The target was an XRE family transcriptional regulator.

Target sequence: MSFGKSLRKYRKLSNYSQIDLSKKTNIPQTTISDFENEKYLPNIRQGFLLATALGVTLNDLYEESKQPA

Starting nanobody, numbered sequentially along the chain: QVQLVESGGGSVQAGGSLRLSCAASGSFSSFIAVGWFRQAPGKEREGVAALIIGYNVRYYADSVKGRFTVSLDNAKNTVYLQMNSLKPEDTALYYCAADPSEDVRLDRADTYDYWGQGTQVTVSA

This is the structural model for those sequences.
């Protein structure tokens, strides 16, 4: 699962709109939209903010569990 | 200043494997991210794989998922790219890059400040 799909998945599981997640992370809503639409990856700082706000780890966002054998 | 040196490139037939190494003259502990990038003739440099040091977080481009593995050996101060099931389209000059800043985007070459000279990988049909 790509970063953008994972981000959208966990945001929806938390019942957050993109605006809700924007308020929690201080990342602009349009930037969150760009991450979900896979325009580009967040930087590492933004990745930590997103993971913390969603109650997940960076690995949950960056890498699918099936990558390591 | 920390220098990055790639090795392990070469020629291989399709379906083969290679392991690239990236050795740092200093310690990778001064960096937060290390990535592998590649550039084929006439194409833009693209992200292949990267890791965030200390968090066991790995990123892979879709074109290499399941075939390539990035890893760090702290004792040897070396980052590896294990490349399996190689295809002719993997032919490129492969670069190691690293950055000390949380501002890095793992797949974006222009966010990394430290670069090796590159090692050539050639995959024959």
């Amino acid at each position: 699962m790509s970063f953008g799909k994972s981000l959208r998945k966990y945001r929806k599981l938390s019942n957050y709109s993109q605006i809700d997640l924007s308020k929690k992370t201080n990342i602009p809503q349009t930037t969150i939209s760009d991450f979900e639409n896979e325009k580009y990856l967040p930087n590492i700082r933004q990745g930590f903010l997103l993971a913390t706000a969603l109650g997940v780890t960076l690995n949950d966002l960056y890498e699918e569990s099936k990558q390591p054998a | 200043q920390v220098q990055l040196v790639e090795s392990g490139g070469g020629s291989v037939q399709a379906g083969g494997s290679l392991r690239l190494s990236c050795a740092a003259s200093g310690s990778f502990s001064s960096f937060i991210a290390v990535g592998w990038f590649r550039q084929a003739p006439g194409k833009e440099r693209e992200g292949v794989a990267a890791l965030i040091i200390g968090y066991n977080v790995r990123y892979y481009a879709d074109s290499v998922k399941g075939r390539f593995t990035v890893s760090l050996d702290n004792a040897k101060n070396t980052v590896y790219l294990q490349m399996n099931s190689l295809k002719p389209e993997d032919t490129a000059l492969y670069y190691c890059a690293a950055d000390p800043s949380e501002d890095v985007r793992l797949d974006r070459a222009d966010t990394y400040d430290y670069w090796g000279q590159g090692t050539q990988v050639t995959v024959s049909a």

All structures and binding outcomes described here were computed rather than measured.

The first variant changed two residues in the nanobody's CDR3, Glu102 to Asp and Leu106 to Tyr. Glu102 had rested against the target's Ile44 and Arg45, forming backbone hydrogen bonds with both, while Leu106 touched Ile44 and Tyr62. Computed binding went down sharply, and the nanobody could no longer be placed reliably. A shorter acid or a polar hydroxyl may have suited the area around Ile44 poorly, but the two effects could not be separated. The starting design remained the reference, the best so far.

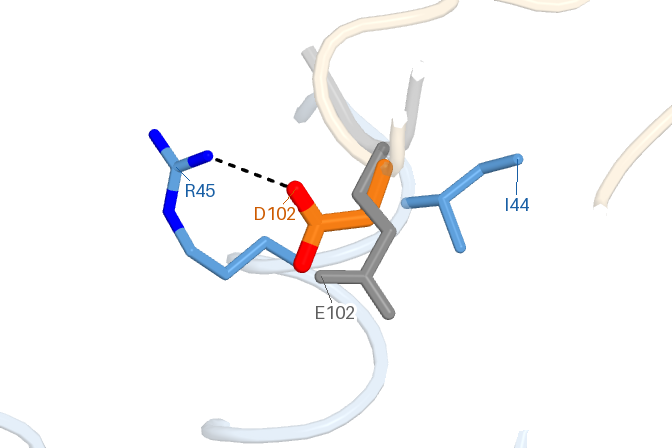
Glu102 to Asp beside the target's Ile44 and Arg45, with the old side chain in gray, the new one in orange and target residues in blue. Only one of the repeated predictions is pictured each time, with dashes for its possible hydrogen bonds; only those that persist from model to model count as bonds in the text.

The next variant paired Glu102 to Leu with Asp103 to Glu, the latter at a residue that formed a salt bridge with the target's Arg45. Predicted binding was stronger, and this became the reference. Leu102 kept the backbone hydrogen bonds and also reached the target's Phe48, while Glu103 kept the salt bridge and added a hydrogen bond to Asn43. In CDR2, the binder's Tyr55 gained a backbone hydrogen bond to the target's Asn59. A nonpolar side chain near Phe48 and an acid with longer reach could each have helped.

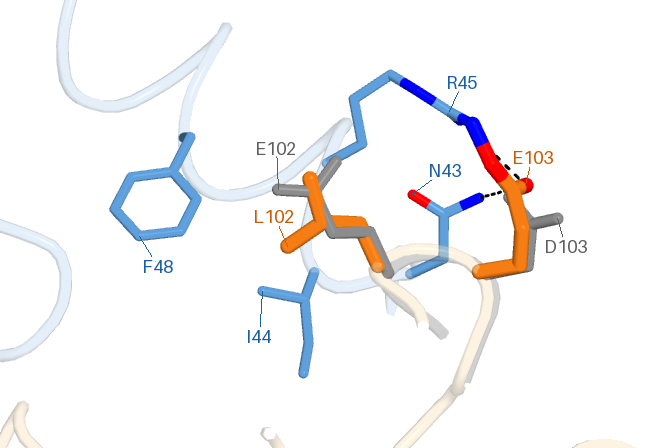
Glu102 to Leu and Asp103 to Glu with the target's Asn43, Ile44, Arg45 and Phe48.

Val57 to Pro in CDR2 came together with Asp107 to Ser in CDR3. The valine had nestled against the target's Leu58, Asn59 and Tyr62, and the aspartate lay against Leu41. The pair was predicted to impair binding severely, leaving no dependable docked structure. Proline restricts the backbone and may have distorted CDR2, although losing the aspartate could also have mattered.

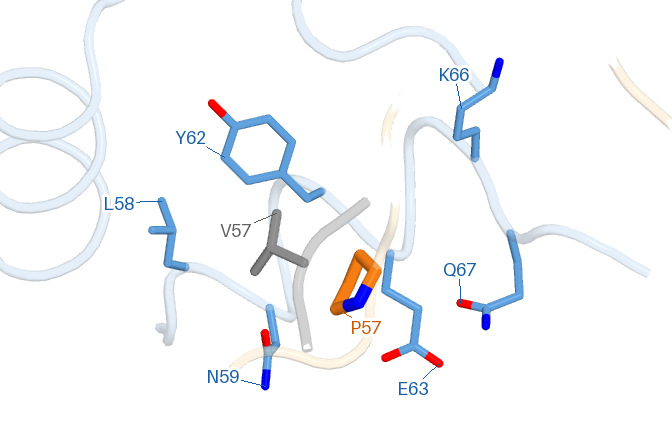
Val57 to Pro near the target's Leu58, Asn59 and Tyr62.

Arg105 to Ser shortened a CDR3 side chain that stretched along the target's Tyr40, Pro42 and Asn43. Computed binding hardly moved, so the reference stayed. The serine formed a hydrogen bond to the backbone of Asn43, and the binder's Asp107 gained one to the backbone of Leu41, while Tyr55 lost its bond to Asn59. The new polar contacts may have offset what was lost.

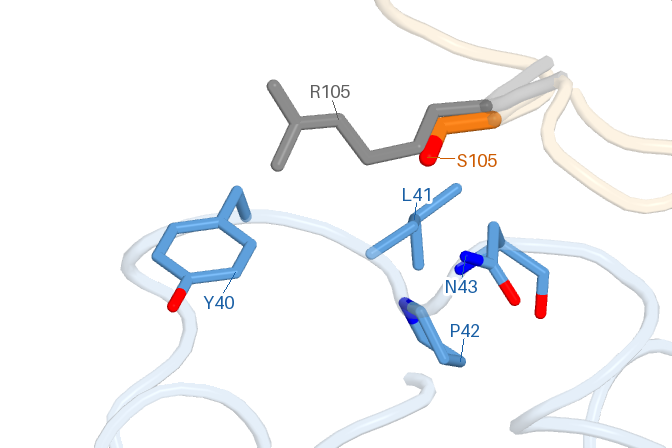
Arg105 to Ser beside the target's Tyr40, Leu41, Pro42 and Asn43.

Leu106 to Phe was tried alone, at a residue that in the current reference touched only the target's Tyr62. It was predicted to improve binding and was carried forward. The phenylalanine contacted both Ile44 and Tyr62, probably filling the hydrophobic space between them better than leucine did. The gain came even though the binder's Tyr55 lost its backbone hydrogen bond to Asn59.

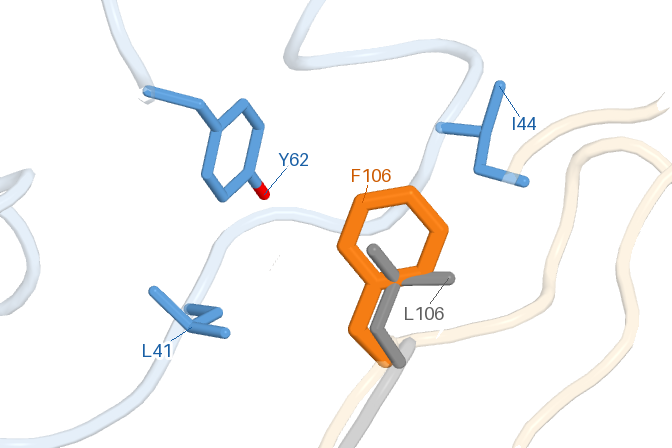
Leu106 to Phe among the target's Leu41, Ile44 and Tyr62.

In CDR2, Ile52 to Asn replaced a side chain that leaned on the target's Ile44 and Phe48. Predicted binding was much weaker, and no convincing arrangement of the complex emerged. Asparagine is not far from isoleucine in size, so polarity was the likely problem. An amide pressed against nonpolar side chains gives up hydrogen bonds to water and gets none in return.

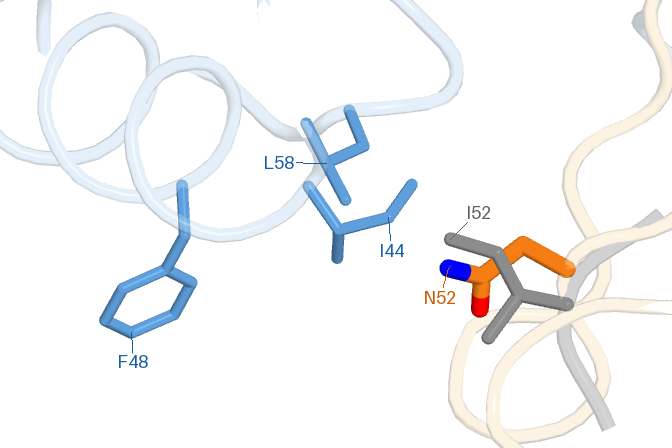
Ile52 to Asn facing the target's Ile44, Phe48 and Leu58.

Arg105 to Lys kept the positive charge on a residue that touched the target's Tyr40, Pro42 and Asn43 and made a hydrogen bond to the backbone of Leu41. The mutation was predicted to weaken binding greatly. Lysine retained only the contact with Asn43. Since serine had been tolerated here with few of arginine's contacts, those losses alone did not explain the drop.

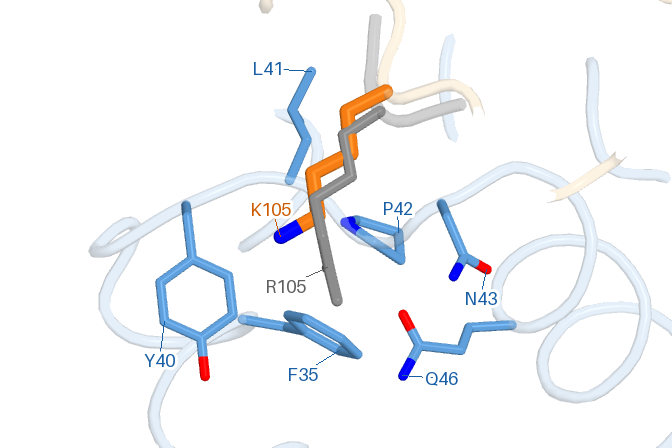
Arg105 to Lys alongside the target's Tyr40, Leu41, Pro42 and Asn43.

Arg58 to Glu reversed the charge of a CDR2 residue that only grazed the target's Tyr62. Computed binding went up, making this variant the new reference. The glutamate settled against the target's Lys66. No salt bridge was seen, but an acid is plausibly a better neighbor for lysine than another positive side chain.

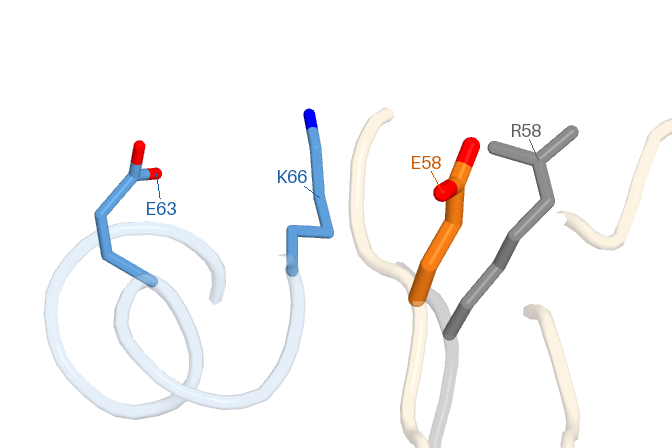
Arg58 to Glu near the target's Glu63 and Lys66.

Another variant combined Val104 to Ile with Phe106 to Arg in CDR3. Val104 had sat against the target's Ile44 and shared a backbone hydrogen bond with it, while Phe106 spanned Ile44 and Tyr62. Predicted binding became far weaker, with no trustworthy placement of the nanobody. Putting a charge into a hydrophobic site was a likely cause, though crowding by the larger isoleucine could not be excluded.

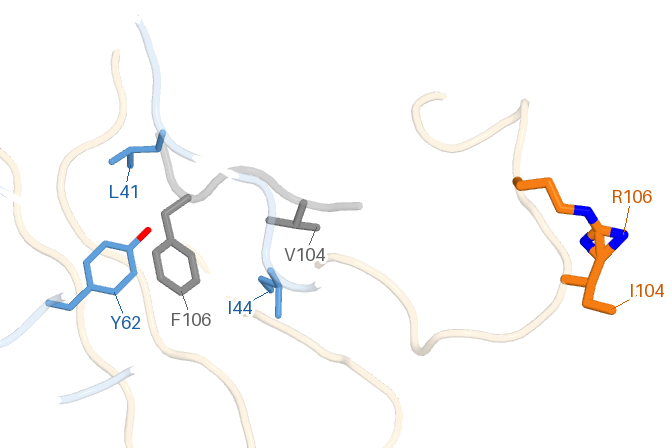
Val104 to Ile and Phe106 to Arg, laid onto the earlier design's pose, with the target's Leu41, Ile44 and Tyr62.

Arg105 to Ile put a branched, nonpolar side chain where the arginine now touched the target's Tyr40 and Asn43. Predicted binding was essentially unchanged, and the reference kept its arginine. Isoleucine stayed against Asn43 and traded Tyr40 for Leu41. With both serine and isoleucine tolerated, this position apparently did not need a positive charge.

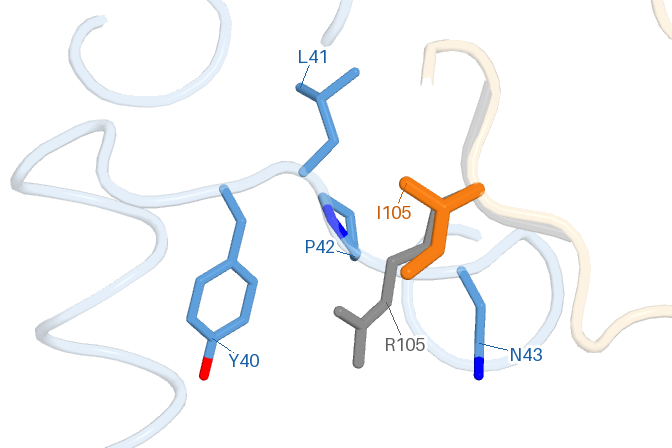
Arg105 to Ile next to the target's Tyr40, Leu41, Pro42 and Asn43.

Asn56 to Tyr enlarged a CDR2 residue that just brushed the target's Asn59. It made little difference to computed binding and was not kept. The ring made fuller contact with Asn59, but covering a polar residue at what seemed to be the rim of the interface may have offered little reward.

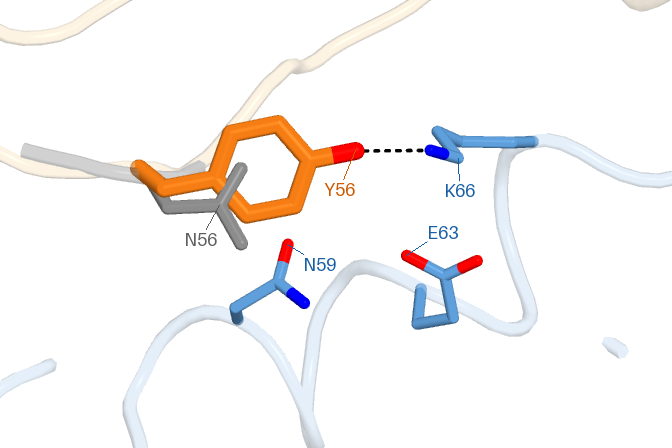
Asn56 to Tyr near the target's Asn59, Glu63 and Lys66.

Glu103 to Tyr and Asp107 to Val replaced two acids in CDR3. The glutamate had supplied the salt bridge to the target's Arg45 and the hydrogen bond to Asn43, and the aspartate bordered Leu41. Together they were predicted to impair binding heavily, and the docking became uncertain. Tyrosine cannot provide a countercharge for Arg45, which may have contributed, but the valine's share was unknown.

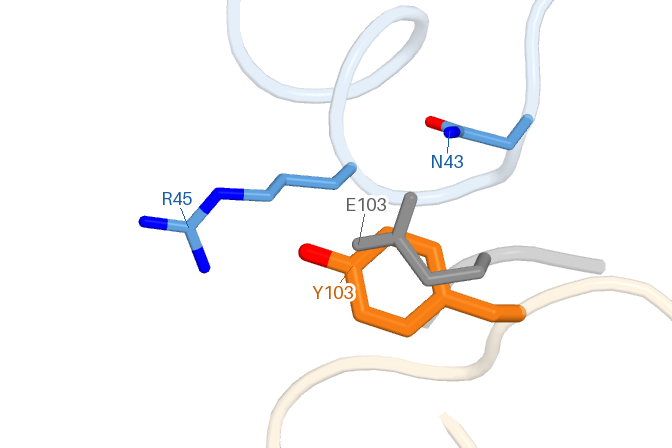
Glu103 to Tyr beside the target's Asn43 and Arg45.

Glu58 to Trp placed a bulky ring at the CDR2 position that touched the target's Lys66. Computed binding went down steeply. The tryptophan lay against the target's Gln67 instead, and the binder's Tyr60 and the backbone of its Val70 gained hydrogen bonds to that same residue. These additions evidently did not compensate, perhaps because the favorable pairing of an acid with Lys66 was gone.

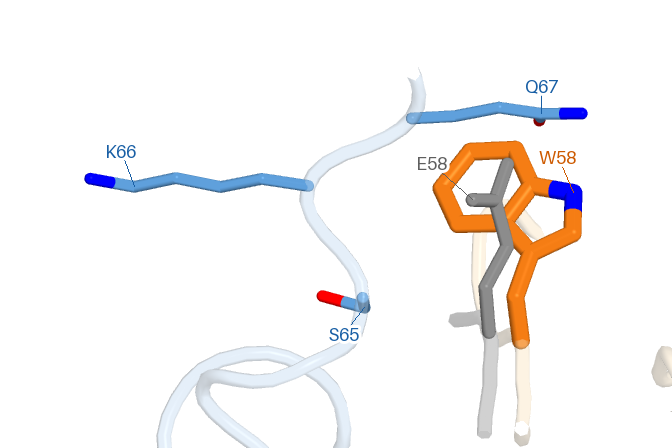
Glu58 to Trp with the target's Ser65, Lys66 and Gln67.

Tyr59 to Arg in CDR2 was paired with Val104 to Pro in CDR3. The tyrosine had touched the target's Leu41 and Tyr62, and the valine held its backbone hydrogen bond and close contact with Ile44. Predicted binding was far weaker, and the position of the nanobody was left unresolved. Either mutation could have been responsible, since arginine brought charge to a largely nonpolar surface and proline lacks the amide hydrogen that a backbone donates.

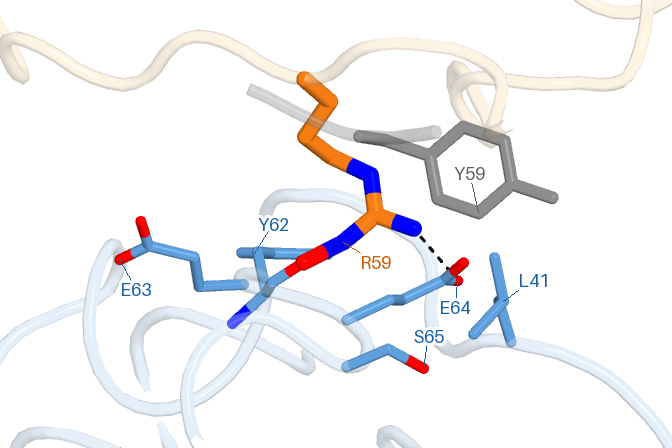
Tyr59 to Arg near the target's Leu41, Tyr62 and Glu63.

Tyr55 to Val was tried together with Arg105 to Lys. The CDR2 tyrosine had covered the target's Phe48 and Leu58, while the arginine met Tyr40 and Asn43. This combination was predicted to weaken binding considerably. The shorter valine made no lasting contact with the target, and lysine again touched only Asn43. Because the lysine alone had caused a large predicted drop in an earlier reference, the cost of losing the tyrosine remained unclear.

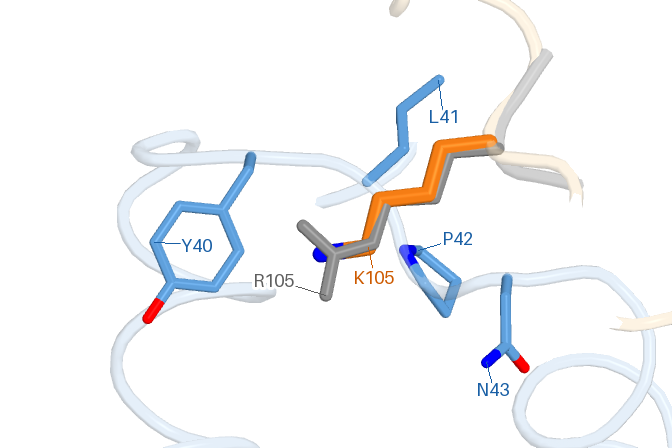
Arg105 to Lys by the target's Tyr40, Leu41, Pro42 and Asn43.

Glu103 to Asp and Arg105 to Pro altered the CDR3 residues that met the target's Asn43 and Arg45, and its Tyr40 and Asn43, respectively. Computed binding went down a long way, with no reliable bound structure. Aspartate had formed the salt bridge in the starting design, so suspicion fell more on proline reshaping the loop, although this variant did not isolate it.

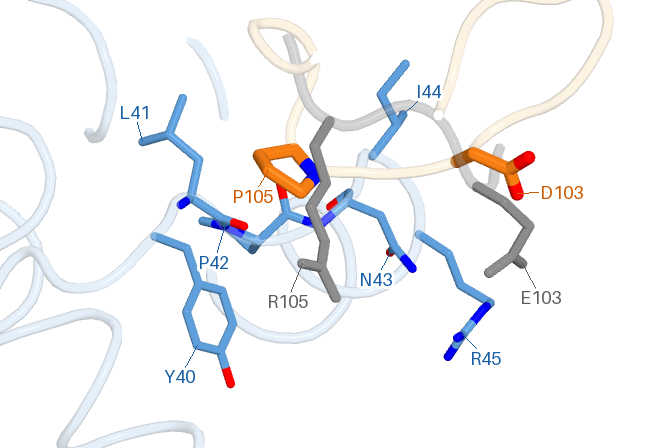
Arg105 to Pro and Glu103 to Asp, laid onto the earlier design's pose, with the target's Tyr40, Asn43, Ile44 and Arg45.

The best design overall carried Arg58 to Glu, Glu102 to Leu, Asp103 to Glu and Leu106 to Phe. Its predicted binding was much stronger than that of the starting nanobody, though confidence in the modelled interface was only moderate.

Final sequence: QVQLVESGGGSVQAGGSLRLSCAASGSFSSFIAVGWFRQAPGKEREGVAALIIGYNVEYYADSVKGRFTVSLDNAKNTVYLQMNSLKPEDTALYYCAADPSLEVRFDRADTYDYWGQGTQVTVSA

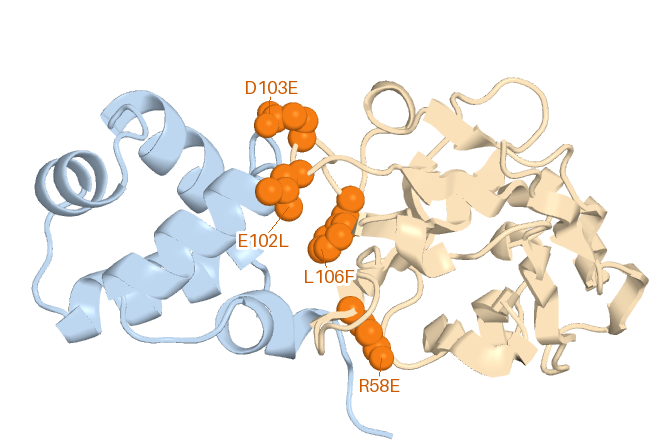
The whole final complex, with the target in pale blue, the binder in pale orange and the side chains that differ from the start as orange spheres.

The predictions favored a binder that covered the target's hydrophobic patch of Leu41, Ile44, Phe48, Leu58 and Tyr62. The clearest preferences were a nonpolar side chain at binder position 52 and phenylalanine over leucine at 106. The binder's Tyr55, Val57, Tyr59, Leu102 and Val104 completed that cover, though none was changed alone, and the backbone at 102 and 104 anchored CDR3 through hydrogen bonds to the target's Ile44 and, for 102, Arg45.

Around the patch, the predictions favored acids facing the target's positive residues, with the binder's Glu103 at Arg45 and Glu58 at Lys66. Binder position 56 accepted tyrosine, and 105 accepted serine or isoleucine, without predicted gain. They argued against asparagine at 52, tryptophan at 58 and lysine at 105. On the weaker evidence of paired mutations, they also discouraged prolines in the contacting loops, charges on the hydrophobic patch and removal of the acids at 103 and 107.